# Reading the interface of a minibinder against a DUF2493 protein

The starting design is an 83-residue minibinder that lays its second and third helices, and the loop between them, against a DUF2493 domain-containing protein from Clostridia.

Target sequence: MKLLIVGSRSIKEYELEKHIPCEVTMIITGGADGIDALAEQIADKKRISKLVLQPQYELYGRGAPLKRNEKMVELCDMALIVWDGHSRGTEYTLRYAERLGKKVVLVTV

Starting design: QKIYKIAEEFFEKFFKKHPKINLKKFEKLQRKLLQRLSRLFDDDDDDFYDFMFFALDMEDVIKGPGELSRDDFYRVLRKLLQQ

This is the structural model for those sequences.
């Protein structure tokens, strides 16, 4: 199972492990600060394969991080989204995952 | 809002030549528009995120009939502006 882990850059500490199902074989994340950085650390700690997608600024300019998040949502089987309740980028990714009918675990902190 | 007027001008240029937009054309137009808007707005501008949500609403219309007409575009835009 491919698990997307994304969330607000403002969240520097969070216990992600308790939300990661045992059947996860790949963690997908965006390489940003905050939740993305924690997701990479957990993937490394648990020796789970990771896929880190970088924004394509040449194609999308300022929209590149959000367009990158769309691709991550498309690739995942399930999304774990950890949100500070107000960051617009995480809100966008949540709505996109819901529009595609992906299984979402939303944690608001 | 200024960003929606820019988007309207951009899409009207297309509609003058083509009655409807399919997904492939929409993605191309969005890419060009995002590049232009990136020169005009800061990273934290709420108007930029509002435009991104507006674009998702237009994609939802395209998913249905497969294309977005001028009337569909203005229907989505008017709903957004009335909120």
């Amino acid at each position: 199972m491919k698990l997307l882990i994304v969330g607000s850059r403002s969240i520097k500490e969070y216990e992600l492990e308790k939300h990661i199902p045992c059947e996860v074989t790949m963690i997908i994340t965006g390489g940003a600060d905050g939740i993305d950085a924690l997701a990479e650390q957990i993937a490394d700690k648990k020796r789970i394969s990771k896929l880190v997608l970088q924004p394509q600024y040449e194609l999308y300019g300022r929209g590149a991080p959000l367009k990158r998040n769309e691709k991550m949502v498309e690739l995942c089987d399930m999304a774990l989204i950890v949100w500070d309740g107000h960051s617009r980028g995480t809100e966008y990714t949540l709505r996109y995952a819901e529009r595609l009918g992906k299984k979402v675990v939303l944690v608001t902190v | 809002q200024k960003i929606y007027k820019i988007a309207e001008e951009f899409f009207e240029k297309f509609f003058k030549k083509h009655p409807k937009i399919n997904l492939k054309k929409f993605e191309k137009l969005q890419r060009k528009l995002l590049q232009r808007l990136s020169r005009l707005f800061d990273d934290d501008d709420d108007d930029f995120y509002d435009f991104m949500f507006f674009a998702l609403d237009m994609e939802d219309v395209i998913k249905g009939p497969g294309e977005l007409s001028r009337d569909d575009f203005y229907r989505v835009l008017r709903k957004l502006l009335q909120q």

Helix 2 runs along target residues Glu58 to Lys67, and the loop meets target Arg62. Helix 3 sets hydrophobic side chains against target Leu66 and Tyr92, flanked by salt bridges to target Arg88 and Arg99.

All structures, gains, losses and neutral effects here are computed estimates, not measurements. Each round changes the parent, the best design so far, and only changes that rank better are carried forward. Residues belong to the binder unless marked as the target's.

## The two contact helices

Problem 1. In helix 3, Tyr49 touches target Leu66, Arg88 and Gly89, and Met52 touches target Leu66 and Tyr92. What do Tyr49Trp and Met52Arg do together?

Solution. The design ranks far worse, with no reliable bound structure. Extra bulk or a charge on a hydrophobic patch could be responsible.

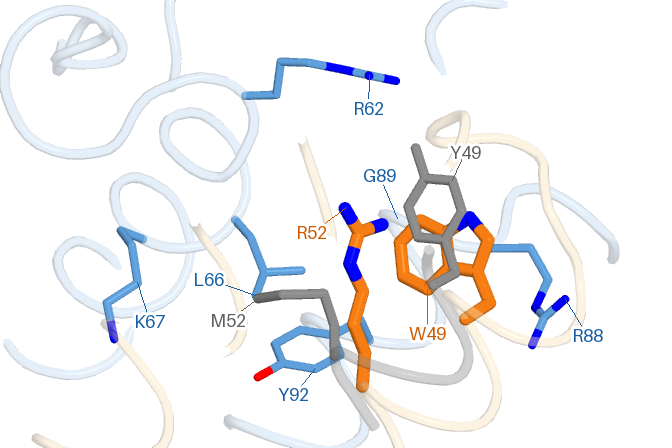
Tyr49Trp and Met52Arg near target Leu66, Arg88 and Tyr92, with old side chains gray, new ones orange and target residues blue. These views use one predicted model apiece and draw its polar contacts as dashes; the text follows the consensus of the predictions, so the two can differ.

Problem 2. Lys24, in helix 2, makes no lasting target contact. Does Lys24Glu matter?

Solution. It is predicted to be harmless. Glutamate also stays clear of the target, which probably explains the tolerance.

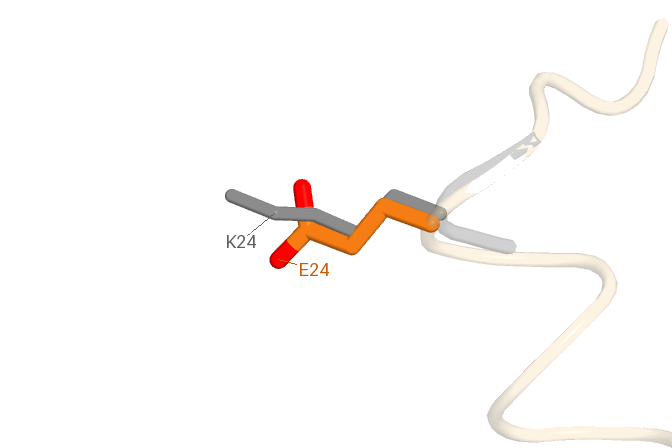
Lys24Glu, with no target residue close enough to draw.

Problem 3. Arg31, in helix 2, lies against target Leu59 and Tyr60. How does Arg31Met fare?

Solution. Computed binding holds steady. Methionine keeps both contacts, suggesting that the charge is dispensable.

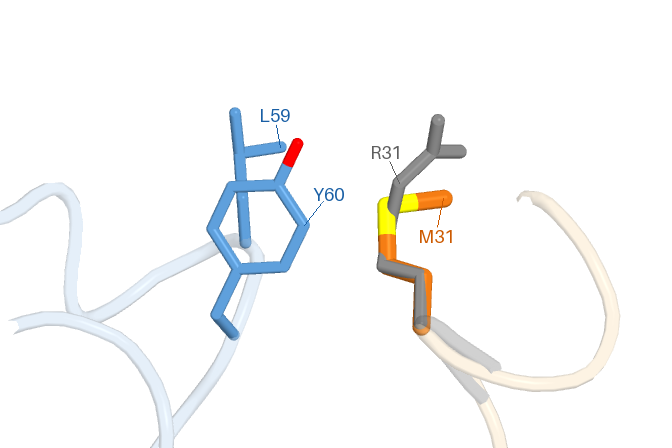
Arg31Met beside target Leu59 and Tyr60.

Problem 4. What about the shorter Arg31Val, facing the same two target residues?

Solution. It ranks about the same. Valine reaches only target Tyr60, so the other contact seems to add little.

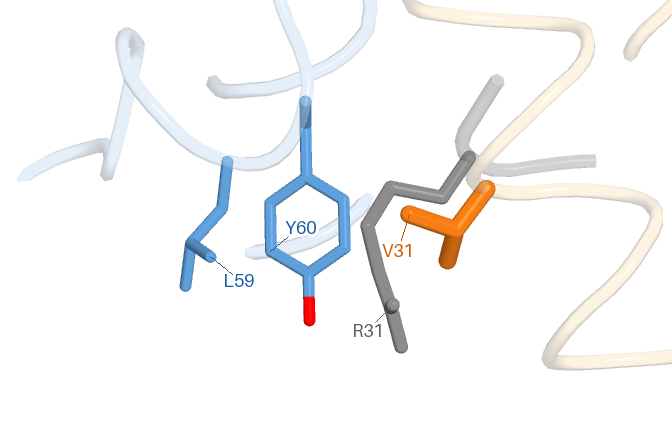
Arg31Val beside target Leu59 and Tyr60.

Problem 5. Leu34 in helix 2 touches target Tyr60 and Gly63, while Phe53 in helix 3 meets target Glu91, Tyr92 and Arg95. What follows from Leu34Met with Phe53Val?

Solution. By the model, binding is far less likely, and the binder cannot be placed reliably. Losing the aromatic ring is a plausible cause, though Leu34Met may contribute.

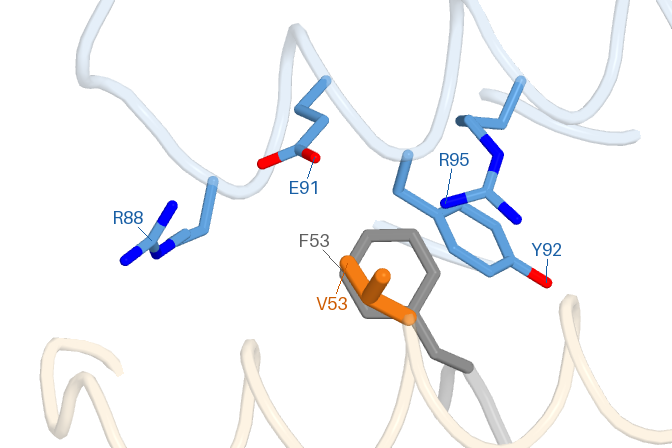
Phe53Val near target Glu91, Tyr92 and Arg95.

## The ends of the helices and the central patch

Problem 6. Late in helix 3, Leu56 contacts target Tyr92, Tyr96 and Arg99, and Lys63 grazes target Arg99 and Leu100. How do Leu56Val and Lys63Asp fare?

Solution. Computed binding goes down. Valine keeps the same partners and Asp63 loses only marginal ones, so the contacts explain little.

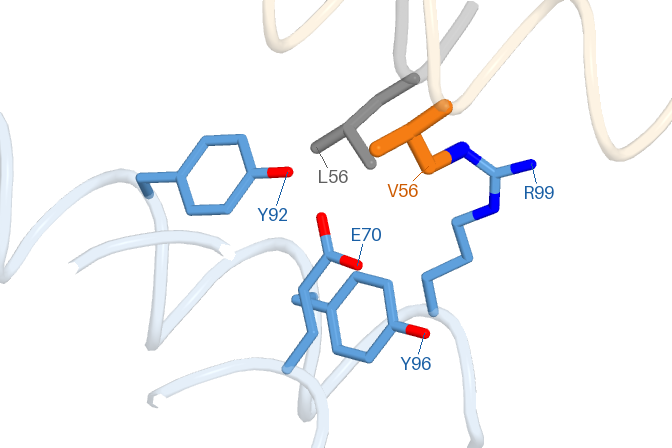
Leu56Val near target Tyr92, Tyr96 and Arg99.

Problem 7. Glu59, in helix 3, just brushes target Lys67. What does the charge reversal Glu59Lys do?

Solution. The design ranks better and becomes the parent. Lys59 forms a salt bridge with target Glu70, apparently outweighing repulsion from target Lys67. Elsewhere, Glu27 pairs with target Lys67 while nearing target Glu70, and the Asp46 backbone hydrogen-bonds to target Arg88.

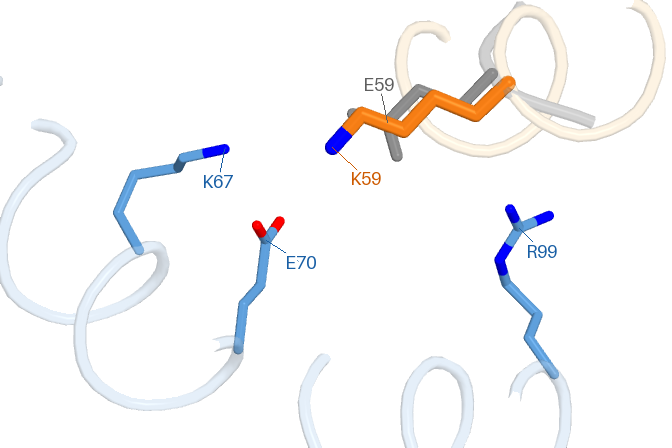
Glu59Lys near target Lys67 and Glu70.

Problem 8. In helix 2, Leu37 has no stable target partner, and Ser38 rests on target Gly61 and Arg62. What comes of Leu37Val with Ser38Asp?

Solution. The pair is predicted to be helpful, and both are kept. Asp38 touches target Gly61 and hydrogen-bonds to the backbone of target Arg62, which gains contact with Phe41 and a salt bridge with Asp45. A closer fit around that arginine may be the reason, though neither change is tested alone.

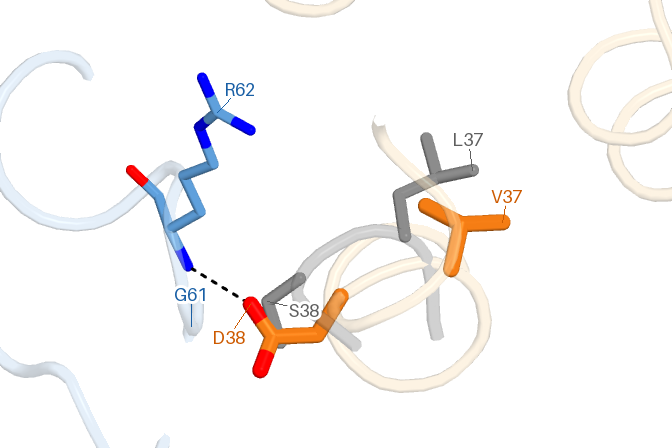
Ser38Asp and Leu37Val with target Gly61 and Arg62.

Problem 9. Tyr49 and Met52 still share target Leu66. What if Tyr49Trp comes with the acidic Met52Glu?

Solution. Computed binding falls sharply, leaving no dependable complex. Position 52 may dislike either charge, but both attempts include Trp49, which could explain both losses.

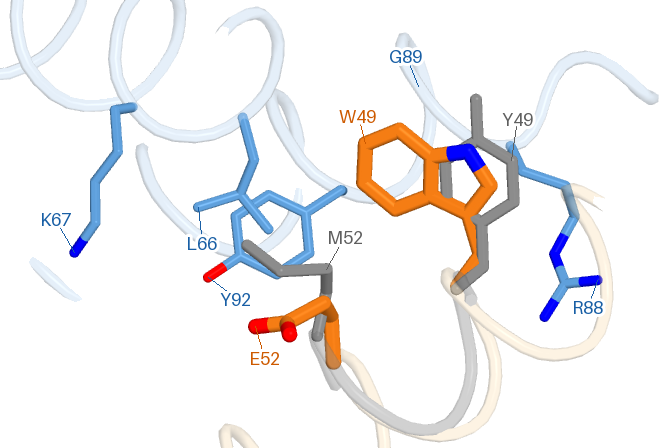
Tyr49Trp and Met52Glu near target Leu66, Arg88 and Tyr92.

## Around the target's arginines

Problem 10. Leu56 touches target Tyr92, Arg95, Tyr96 and Arg99, and Asp60, a turn along, forms salt bridges with both arginines. What do Leu56Asp and Asp60His do?

Solution. The ranking hardly moves. Asp56 takes over both bridges while His60 only leans on target Arg99, so gain and loss may cancel.

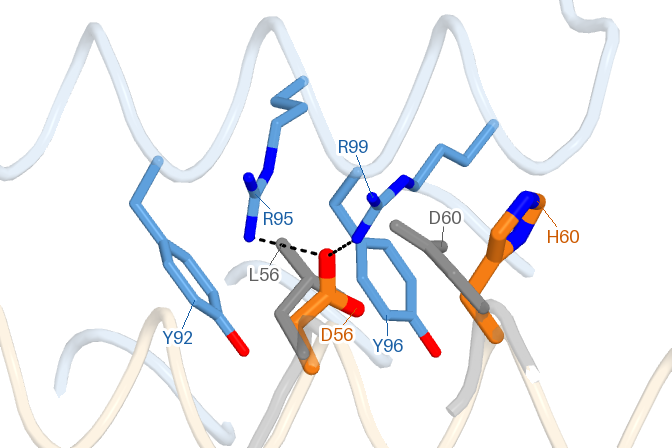
Leu56Asp and Asp60His near target Arg95 and Arg99.

Problem 11. Leu56 has those same partners, and Lys63 hydrogen-bonds to the backbone of target Arg99. How does Leu56Asp fare with Lys63Arg?

Solution. This design is predicted to bind more tightly and becomes the parent. Asp56 bridges to target Arg99 and touches both tyrosines, despite nearby target Glu70. Arg63 meets target Leu100, close to the like charge of target Arg99. Adding an acid while retaining Asp60 may help, but Arg63 could share the credit.

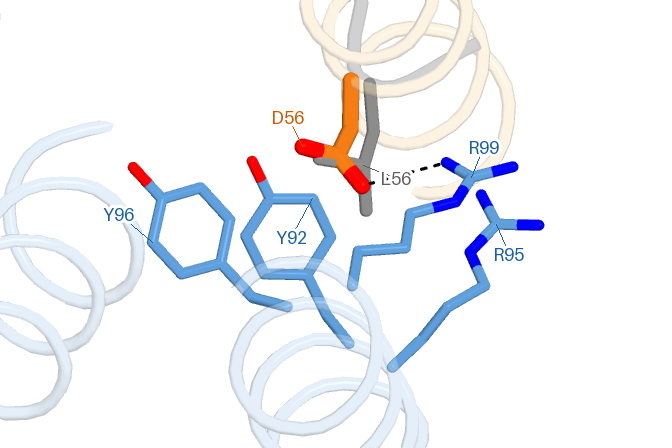
Leu56Asp near target Tyr92, Tyr96 and Arg99.

Problem 12. Asp38 meets target Gly61 and Arg62, and Phe53 nestles among target Arg88, Glu91, Tyr92 and Arg95. What happens with Asp38Glu and Phe53Ala?

Solution. Together they are predicted to be very harmful, and no convincing placement emerges. As in round 5, the missing ring is a suspect, although the longer acid may also fit poorly.

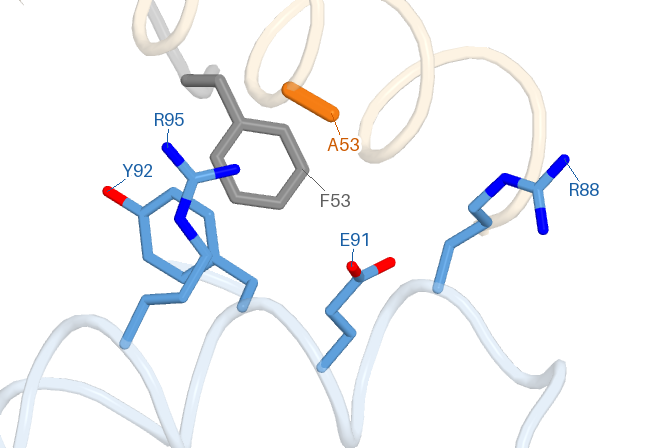
Phe53Ala near target Arg88, Glu91, Tyr92 and Arg95.

Problem 13. Asp45, in the loop, only skims target Arg62. Does Asp45Glu make a difference?

Solution. Computed binding is essentially unchanged. The contact remains faint, probably making the acid's length unimportant.

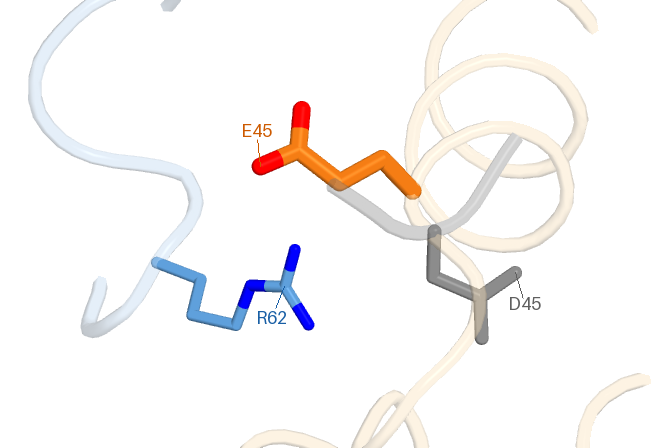
Asp45Glu beside target Arg62.

Problem 14. In the loop, Phe41 lies against target Arg62 and hydrogen-bonds to it through its own backbone. Asp56 pairs with target Arg99. What do Phe41Leu and Asp56Ser bring?

Solution. The design is predicted to bind more weakly. Leu41 keeps only the backbone bond, while Ser56 trades the salt bridge for a hydrogen bond and leaves target Tyr96. Either change could account for the drop.

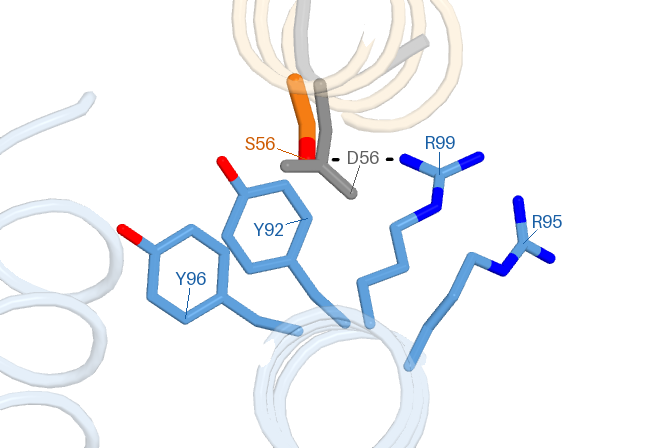
Asp56Ser near target Tyr92, Tyr96 and Arg99.

Problem 15. Gln30, in helix 2, hydrogen-bonds to target Lys67, and Asp56 bridges to target Arg99. How do Gln30Glu and Asp56Val rank?

Solution. They rank far worse. Glu30 pairs with target Lys67 but sits near target Glu70, and Glu27 and Asp50 lose their bridges. Val56 touches target Tyr92, Tyr96 and Arg99 but offers no charge. Disrupted charge pairing is a likely cause.

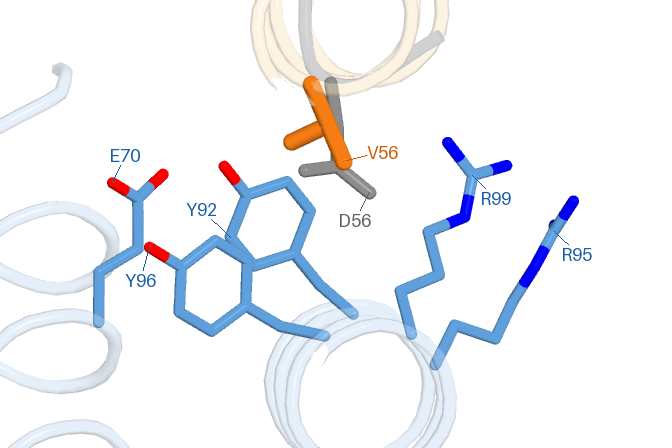
Asp56Val near target Tyr92, Tyr96 and Arg99.

## The hydrophobic contacts and their neighbours

Problem 16. Phe48, in helix 3, covers target Arg62, Gly63 and Leu66, and Met52 spans target Leu66 and Tyr92. What do Phe48Trp and Met52Tyr do?

Solution. Computed binding drops steeply. Both keep their partners and Tyr52 adds target Gly63, yet Gln30 loses target Lys67 and Leu34 loses target Tyr60. The larger rings may push helix 2 away.

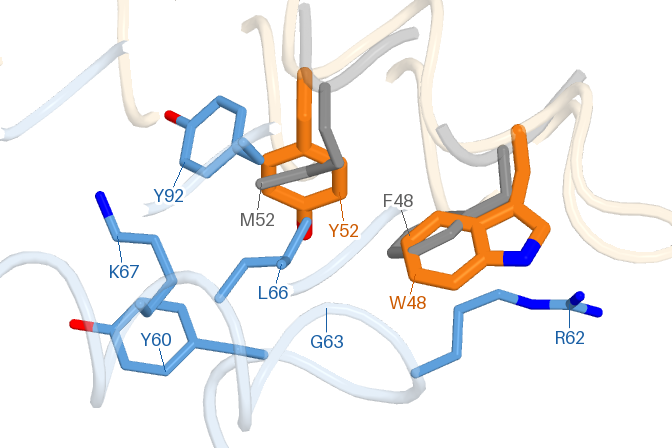
Met52Tyr and Phe48Trp near target Gly63, Leu66 and Tyr92.

Problem 17. Tyr49 touches target Leu66 and Arg88, and Met52 target Leu66 and Tyr92. What about Tyr49Leu with Met52Gln?

Solution. The model finds binding far less likely and settles on no trustworthy arrangement. Neither change adds charge or bulk, so this patch may need the original shapes or methionine's hydrophobicity.

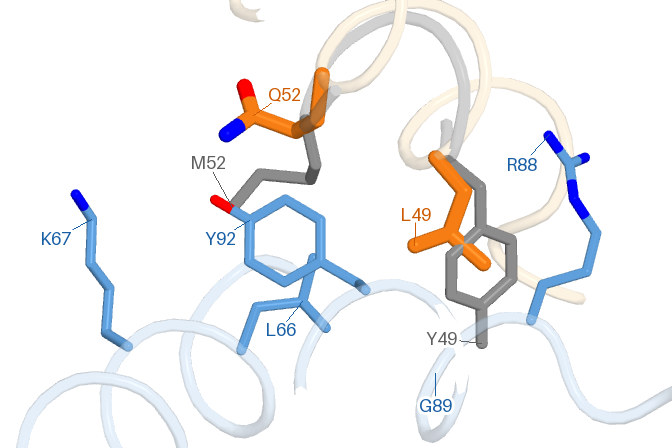
Tyr49Leu and Met52Gln near target Leu66, Arg88 and Tyr92.

Problem 18. Gln30 bonds to target Lys67, and Arg31 rests on target Leu59 and Tyr60. What follows from Gln30Val with Arg31Asp?

Solution. The pair is predicted to be strongly harmful. Val30 loses contact, Asp31 replaces Glu27 in bridging to target Lys67, and Leu34 leaves target Tyr60. Since position 31 earlier tolerates neutral replacements, the lost glutamine or the new acid seems responsible.

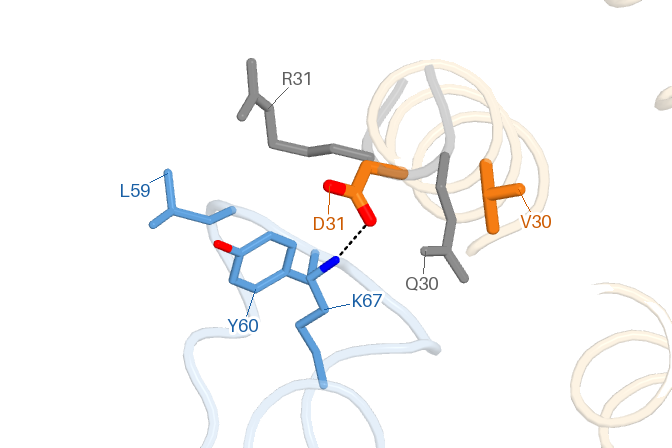
Arg31Asp and Gln30Val near target Leu59, Tyr60 and Lys67.

Problem 19. Phe41 leans on target Arg62, and Phe53 on target Arg88, Glu91, Tyr92 and Arg95. How do Phe41Met and Phe53Ile fare?

Solution. The result ranks far worse. Met41 retains just its backbone bond to target Arg62, and Ile53 reaches only target Tyr92. Flat rings probably suit these arginine-lined surfaces better than aliphatic chains do.

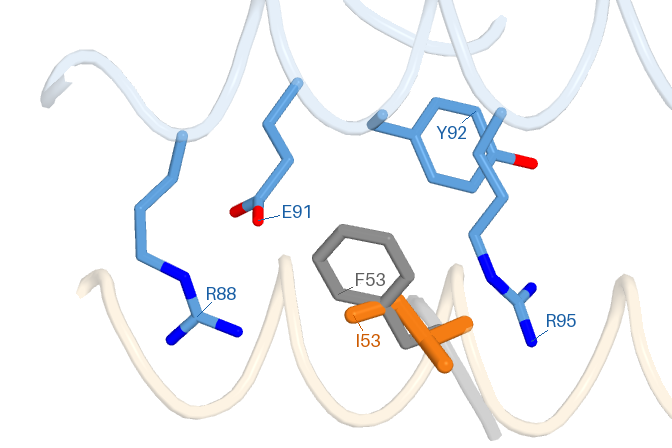
Phe53Ile near target Arg88, Glu91, Tyr92 and Arg95.

## The whole interface

The best design comes from round 11 and ranks far better than the start. It carries Leu37Val, Ser38Asp, Leu56Asp, Glu59Lys and Lys63Arg.

Final design: QKIYKIAEEFFEKFFKKHPKINLKKFEKLQRKLLQRVDRLFDDDDDDFYDFMFFADDMKDVIRGPGELSRDDFYRVLRKLLQQ

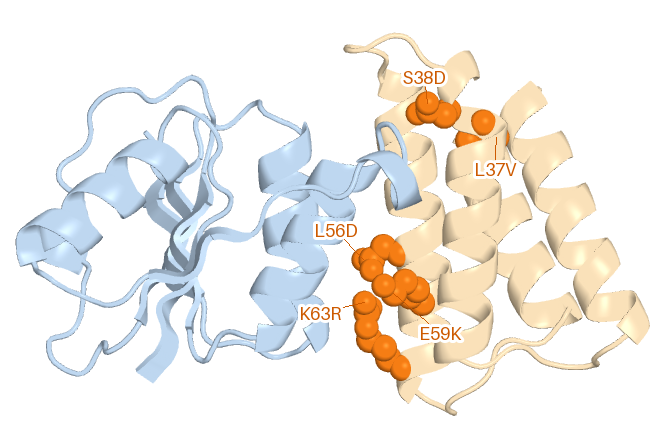
The final complex, with the target pale blue, the binder pale orange and side chains that differ from the start as orange spheres.

The predictions favor a closely fitted hydrophobic centre: Phe48, Tyr49, Met52 and Phe53 over target Leu66 and Tyr92. Every round that alters this group ranks far worse, though each involves two changes.

Around it, they favor complementary polar groups: lysine at 59 for target Glu70, the only gain isolated to one change, acids at 56 and 60 for target Arg99, and glutamine at 30 for target Lys67. Asp38 and aromatic Phe41 appear to suit target Arg62. Position 24 accepts a charge reversal, 31 methionine or valine, and 45 a longer acid.

The predictions argue against enlarging, shrinking or charging the centre, removing the ring at 53, or adding a salt bridge to target Lys67 at the expense of existing contacts.